Target, steroid Delta-isomerase from Pseudomonas putida: MNLPTAQEVQGLMARYIELVDVGDIEAIVQMYADDATVEDPFGQPPIHGREQIAAFYRQGLGGGKVRACLTGPVRASHNGCGAMPFRVEMVWNGQPCALDVIDVMRFDEHGRIQTMQAYWSEVNLSVREPQ

Starting nanobody, numbered sequentially along the chain: QVQLQESGGGLVQPGGSLRLSCAASGFTVNTALVGWVRQAPGEGREWVSAISAGDGSTYYADSVKGRFTIARDNVKNTLYLLMDSLKSDDTAVYYCARLELLSAFYNNYKEYWGQGTQVTVSS

In silico complex, binder last:
Amino acid sequence: MNLPTAQEVQGLMARYIELVDVGDIEAIVQMYADDATVEDPFGQPPIHGREQIAAFYRQGLGGGKVRACLTGPVRASHNGCGAMPFRVEMVWNGQPCALDVIDVMRFDEHGRIQTMQAYWSEVNLSVREPQ
Amino acid sequence: QVQLQESGGGLVQPGGSLRLSCAASGFTVNTALVGWVRQAPGEGREWVSAISAGDGSTYYADSVKGRFTIARDNVKNTLYLLMDSLKSDDTAVYYCARLELLSAFYNNYKEYWGQGTQVTVSS
Repeated sequence: MNLPTAQEVQGLMARYIELVDVGDIEAIVQMYADDATVEDPFGQPPIHGREQIAAFYRQGLGGGKVRACLTGPVRASHNGCGAMPFRVEMVWNGQPCALDVIDVMRFDEHGRIQTMQAYWSEVNLSVREPQ
Repeated sequence: QVQLQESGGGLVQPGGSLRLSCAASGFTVNTALVGWVRQAPGEGREWVSAISAGDGSTYYADSVKGRFTIARDNVKNTLYLLMDSLKSDDTAVYYCARLELLSAFYNNYKEYWGQGTQVTVSS
């Protein structure tokens, strides 16, 4: 795949959220370029390369009880970038919580994620009633 | 350095009231998810109440709804639990707790806990 079109960026970023929702860590890592960076949250030092990225997702998703969904459409540019709003639902010691996040991604000439920046802070975290 | 220190526990008769305080340092209580967890003797920990930084959403366990109120005082950087209509079942050690997320994902977080304050409701 060359540099993805705006429509392809929308499809790739929606696919990423589906993979997060089911916790398919290996598939997520395969979406990244070998030398990709992740900043989560944005403003913290980035992690570099697939090895560190795999460890990051294993730590975050390895427990298995994460639900994630888009909360609005993926916004895609003509130059292989996109931004998407989504919600992560989680449980902290029995307390359901939700985090609202915007991910910003830049894709490379092979259609892989080159950079990922997750915009959130504790102001985006809320407590939820059990369902 | 994040620290949480509870106070205000004690012995109270059924139907009485107490106000628990949790003095916070190292962070601002209105910018964090904070709450109260209790543990009765021989039992597991039970969330009592929590309040989020964002929209100020709150949680109360069914066993305390209508009787307990969680509140923040940003000037004193303190979290409160106002307990009314206390019952013997409310006897427990009450802990103040904070969640700090390290990433957008479930298992990447830090927890901070106070040392606890004893509440005893004699009946």

All structures and binding effects were computed, not measured.

The first mutant, Ala104Tyr with Tyr109Ile, was predicted to bind more weakly than the starting nanobody. In CDR3, Ala104 had touched target Trp120 and made a backbone hydrogen bond to Asp40. Tyrosine traded both for target Phe56, Ile109 reached target Met90 and Cys97, and the pose shifted. The site at 104 may have been too small for a ring.

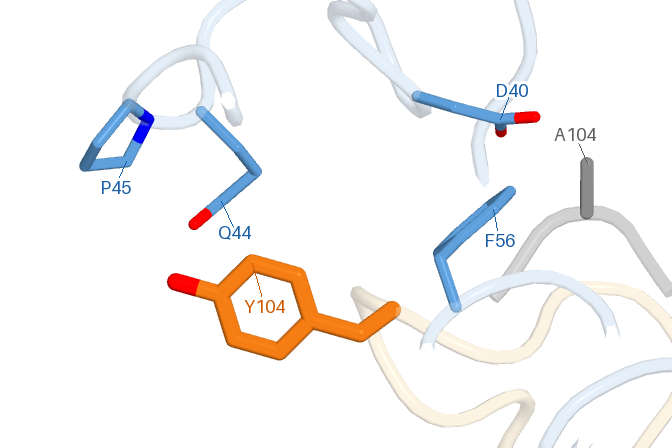
Ala104Tyr near target Asp40 and Phe56, with the old binder overlaid on the new pose, the old side chain gray, the new orange and target residues blue. Each close-up shows one of several predicted models, with close polar atoms joined by dashes; the discussion ignores those that don't recur across predictions.

With Tyr59His, Ala97Met and Asn108Glu, computed binding went down slightly from the start. In CDR2, His59 exchanged packing on target Gln95 and Pro130 for hydrogen bonds to Val127 and Glu129, and Glu108 bonded to target Gln59. Framework Trp47, however, lost target Trp92 and Asn93, possibly offsetting the new polar contacts.

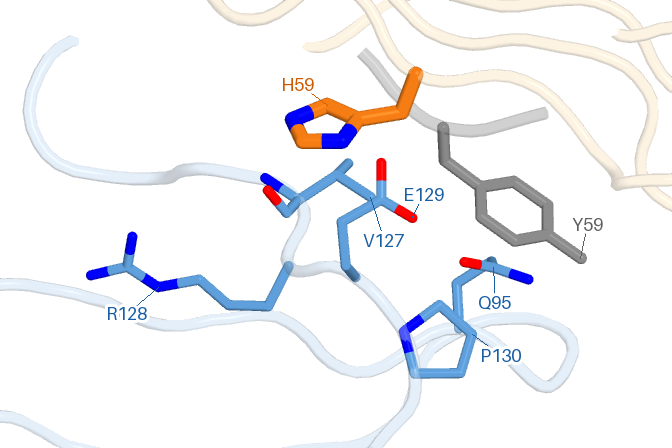
Tyr59His among target Gln95, Val127, Glu129 and Pro130.

Leu101Met, Leu102Arg and Ala104Ile, all in CDR3, lowered computed binding. Met101 lacked leucine's contact with target Leu99, and Arg102 only grazed the target. Ile104 touched more residues than alanine but, like tyrosine, gave up the backbone bond to target Asp40.

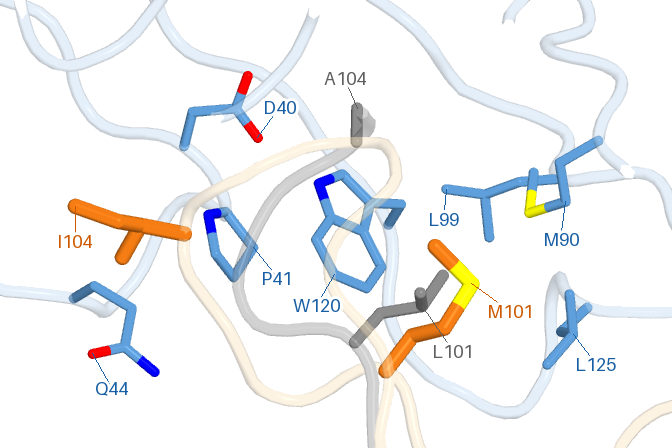
Leu101Met and Ala104Ile with target Asp40, Met90 and Trp120.

The mutant carrying Leu33Phe and Ser103Gly was predicted to bind slightly more tightly, and replaced the start as the best design so far. In CDR1, Phe33 kept the hydrophobic contacts with target Trp92, Leu125 and Val127 and exchanged Cys97 for Glu122, while Gly103 withdrew from target Phe56. Either a better-filled patch or a more flexible loop could have helped.

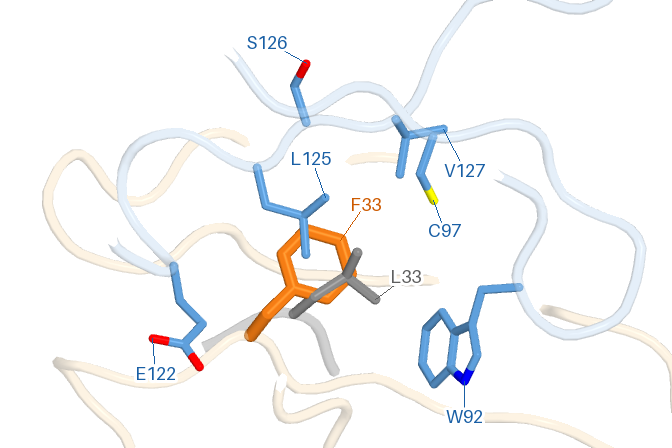
Leu33Phe with target Trp92, Glu122, Leu125 and Val127.

On that background, Ser52Ala, Ala53Gly and Glu111Leu left computed binding about unchanged and were not kept. Gly53 loosened the packing on target Glu122 and Val123, and Leu111 lost hydrogen bonds to target Trp92 and Asn93. A new backbone bond from binder Gly54 to target Leu125 may have compensated.

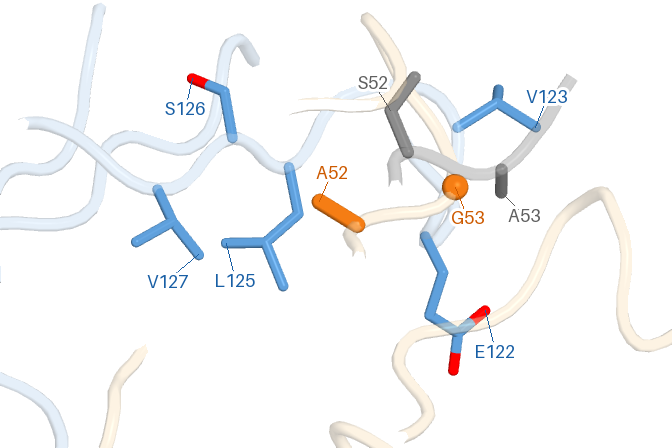
Ala53Gly and Ser52Ala beside target Glu122, Val123 and Leu125.

Computed binding went down with Asn30Ser, Ala53Gly and Asn107Gly. Binder position 30 had no lasting contact in either form, and Gly107 bonded to the backbone of target Gly60 where asparagine had reached Gly64. Removing the Ala53 methyl again reduced packing, though its share of the loss was unclear.

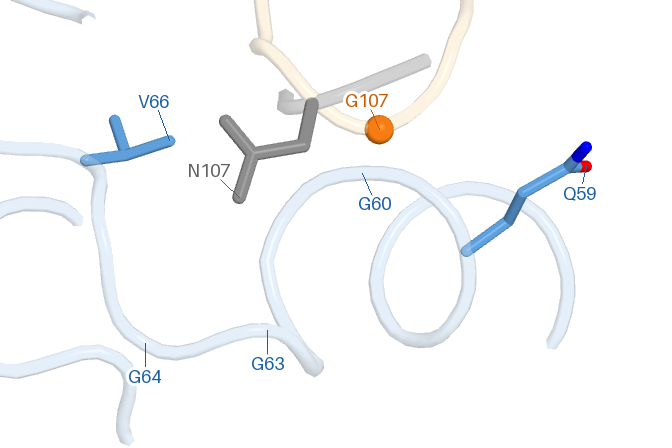
Asn107Gly near target Gly60 and Gly64.

Combining the reversion Phe33Leu with Ala104Ile and Tyr106Arg gave a mutant predicted to bind far more weakly. Ile104 found hydrophobic partners in target Phe86, Leu99 and Trp120, and Arg106 bonded to the backbone of target Lys65. Yet the bond to target Asp40 vanished again, suggesting that bulk at 104 displaced the loop's backbone.

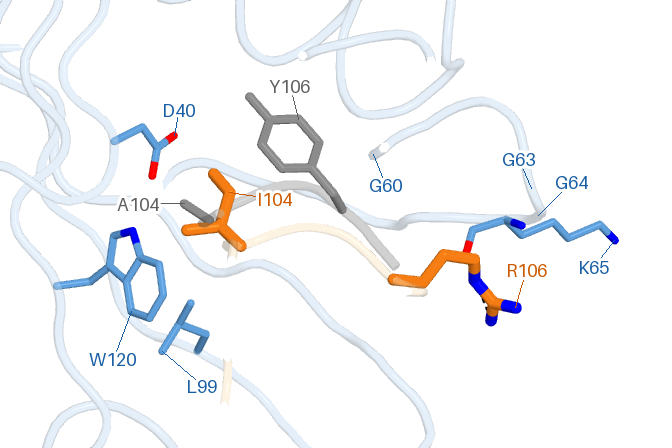
Ala104Ile and Tyr106Arg with target Asp40, Lys65 and Trp120.

Ala97Met, Leu101Tyr and Phe105Leu sent computed binding down sharply. Phe105 had sat among target Val20, Tyr57, Leu61 and Val88, whereas leucine reached only Tyr57 and Phe86. Tyr101 lost target Leu99, and Met97 stayed on target Trp92. An underfilled hydrophobic pocket was a plausible cause.

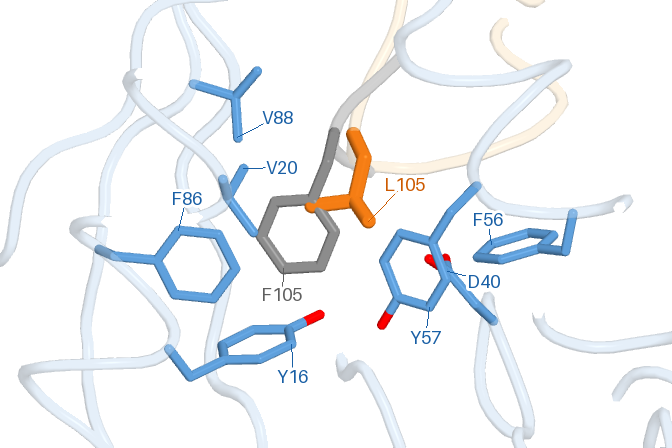
Phe105Leu among target Val20, Tyr57, Phe86 and Val88.

The mutant with Glu100Tyr, Leu102Ile and Asn107Phe was predicted to bind more weakly. Binder positions 100 and 102 remained peripheral. Phe107 gave up the bond to target Gly64 and settled on Met90, Trp92, Cys97 and Leu125, but the nanobody shifted and lost framework contacts through Val37 and Trp47.

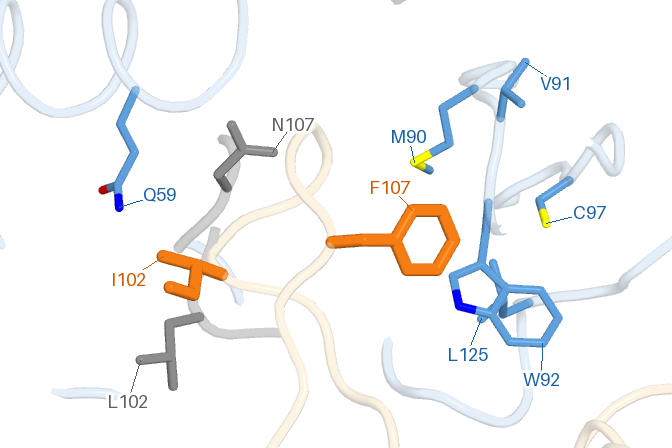
Asn107Phe and Leu102Ile with target Gln59, Met90 and Trp92, the old binder overlaid on the new pose.

After Ala53Ile, Tyr59Asn and Leu99Tyr, computed binding fell far below that of the best design so far. Ile53 reached no new partners, while Asn59 and Tyr99 added hydrogen bonds to target Arg128 and Asn93, respectively. The pose moved and binder Trp47 left target Trp92, perhaps because the larger Tyr99 crowded that ring.

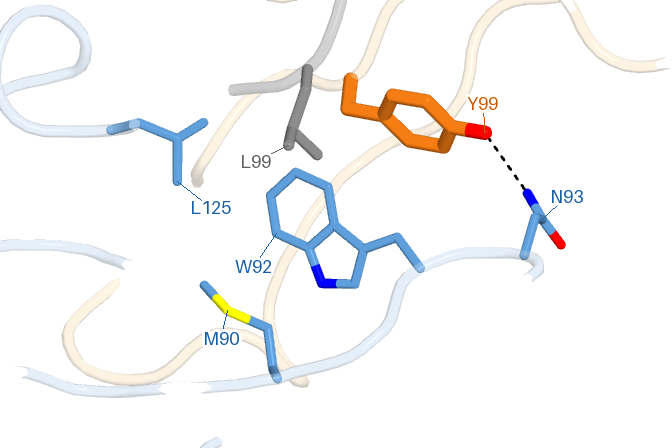
Leu99Tyr beside target Trp92 and Asn93.

Gly35Ile, Ala97Leu and Asn107Leu were together predicted to weaken binding. The small residues at binder positions 35 and 97 had lain near target Trp92, but neither larger replacement held a contact. Leu107 rested on target Gly60, without an amide to bond to Gly64.

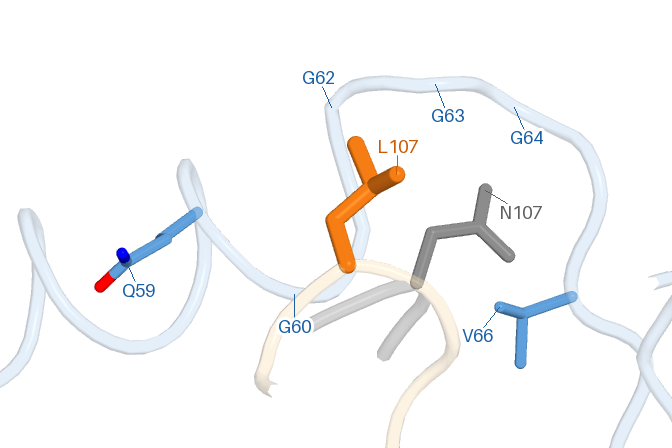
Asn107Leu near target Gly60 and Gly64.

With Ser52Ala, Tyr106Leu and Asn107Gly, computed binding went up, and this mutant became the best design so far. Tyr106 had only skimmed the target, whereas Leu106, in a shifted pose, lay against the hydrophobic target residues Met90, Cys97 and Leu125. Ala52 packed against target Leu125 and Ser126, and Gly107 bonded to target Gly60. Ser52Ala and Asn107Gly had each appeared in mutants that gained nothing, which pointed to Leu106 or to the combination.

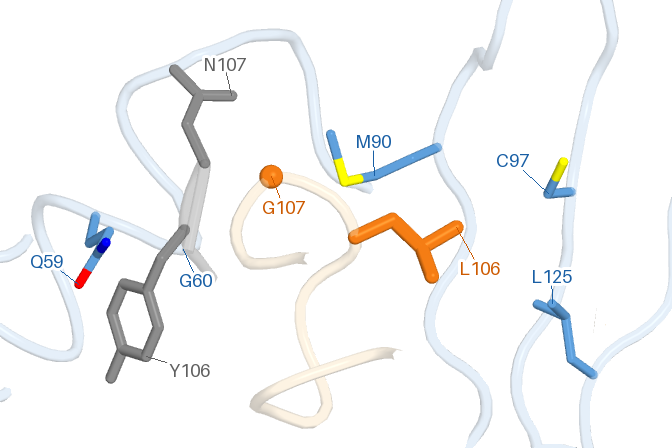
Tyr106Leu and Asn107Gly with target Gly60, Met90 and Leu125, the old binder overlaid on the new pose.

Adding Asn30Ser, Leu101Met and Glu111Leu gave a mutant predicted to bind more tightly, and all three were carried forward. The contacts did not explain the gain. Binder positions 30 and 111 had no stable partners before or after, and Met101 kept leucine's contacts with target Trp120, Glu122 and Leu125.

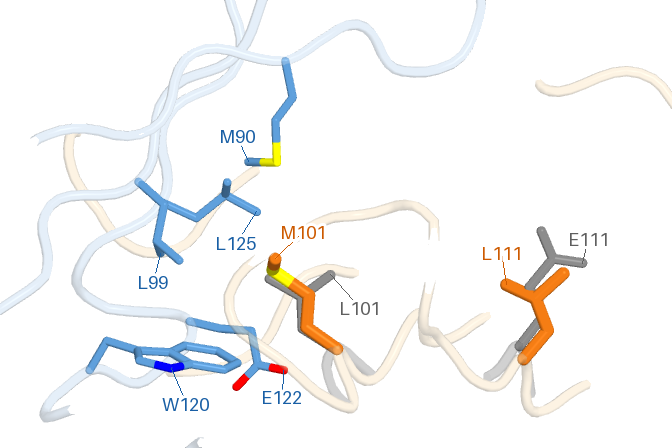
Leu101Met and Glu111Leu with target Trp120, Glu122 and Leu125.

Met101Asp, Leu102Ile and Gly107Leu drove computed binding far down. The complex could not be modelled reliably, so the new contacts were unknown. In the previous pose, Asp101 would have put a negative charge against hydrophobic target Trp120 and Leu125 and near acidic Glu122, a likely penalty.

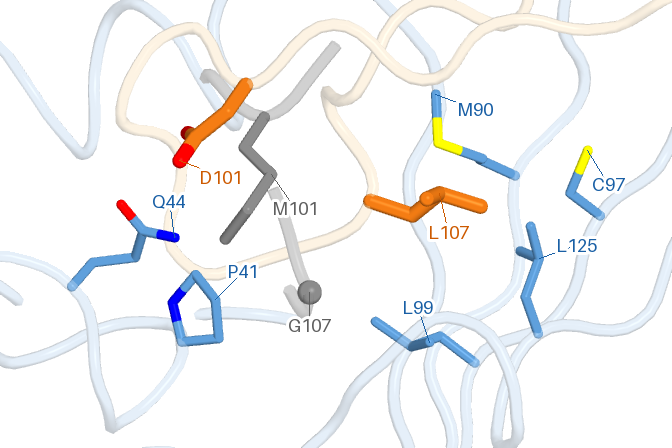
Gly107Leu and Met101Asp with target Met90, Leu99 and Leu125, the old binder overlaid on the new pose.

The mutant bearing Ala52Gly, Met101Leu and Gly103Ser was predicted to bind much more weakly. Gly52 lost the packing on target Ser126 and Val127. Although Leu101 and Ser103 gained contacts, binder Phe33, Trp47 and Ala50 all left target Trp92, which may have mattered more.

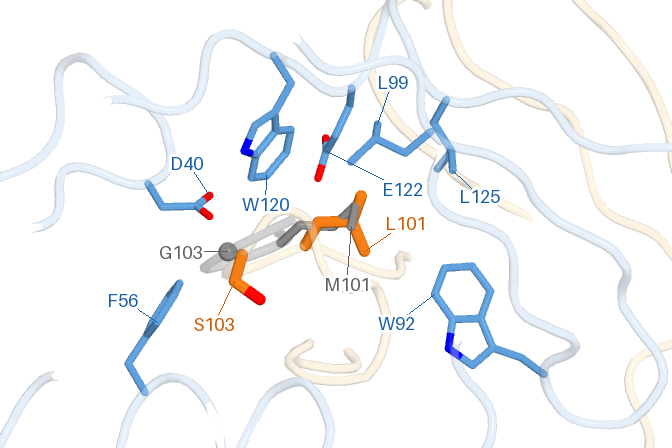
Met101Leu and Gly103Ser with target Phe56, Trp92 and Trp120.

Computed binding dropped steeply with Phe105Val, Gly107Tyr and Asn108Tyr. No dependable pose emerged. Valine was probably too small for the pocket Phe105 had filled, and the tyrosines may have disturbed the stretch of CDR3 that had lain against target Gln59.

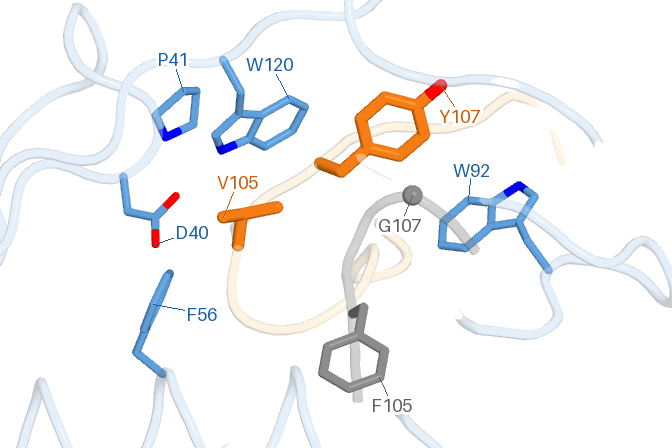
Phe105Val and Gly107Tyr with target Asp40, Phe56 and Trp92, the old binder overlaid on the new pose.

The best design overall carried Asn30Ser, Leu33Phe, Ser52Ala, Leu101Met, Ser103Gly, Tyr106Leu, Asn107Gly and Glu111Leu. It was predicted to bind far more tightly than the start, through a confidently modelled interface.

Final sequence: QVQLQESGGGLVQPGGSLRLSCAASGFTVSTAFVGWVRQAPGEGREWVSAIAAGDGSTYYADSVKGRFTIARDNVKNTLYLLMDSLKSDDTAVYYCARLEMLGAFLGNYKLYWGQGTQVTVSS

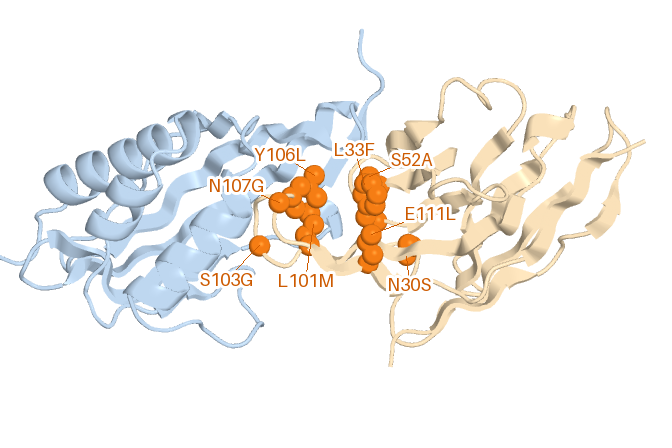
The final complex, with the target pale blue, the binder pale orange and side chains that differ from the start as orange spheres.

Because replacements were always made in groups, the preferences of single positions remained inferences. The predictions favored a largely hydrophobic CDR3, with the ring of Phe105 in the pocket lined by target Val20, Tyr57, Leu61, Val66 and Val88. Beside it they favored a small Ala104 whose backbone could bond to target Asp40, a nonpolar Met101 against target Trp120 and Leu125, and an aliphatic Leu106 on target Met90, paired with glycine at 107.

Elsewhere, the predictions favored surrounding target Trp92 with the binder's aromatic and aliphatic Phe33, Trp47, Ala50, Tyr59 and Leu99. Alanines at binder positions 52 and 53 fitted along the target stretch from Val123 to Val127, and binder Asp55 and Lys65 formed salt bridges with target Arg128 and Glu129.

The predictions disfavored mutants with a bulky residue at 104, a smaller one at 105, a charge at 101, or enlarged side chains at 35, 97 or 99 near target Trp92. Added hydrogen bonds or hydrophobic contacts did not, on their own, ensure tighter predicted binding.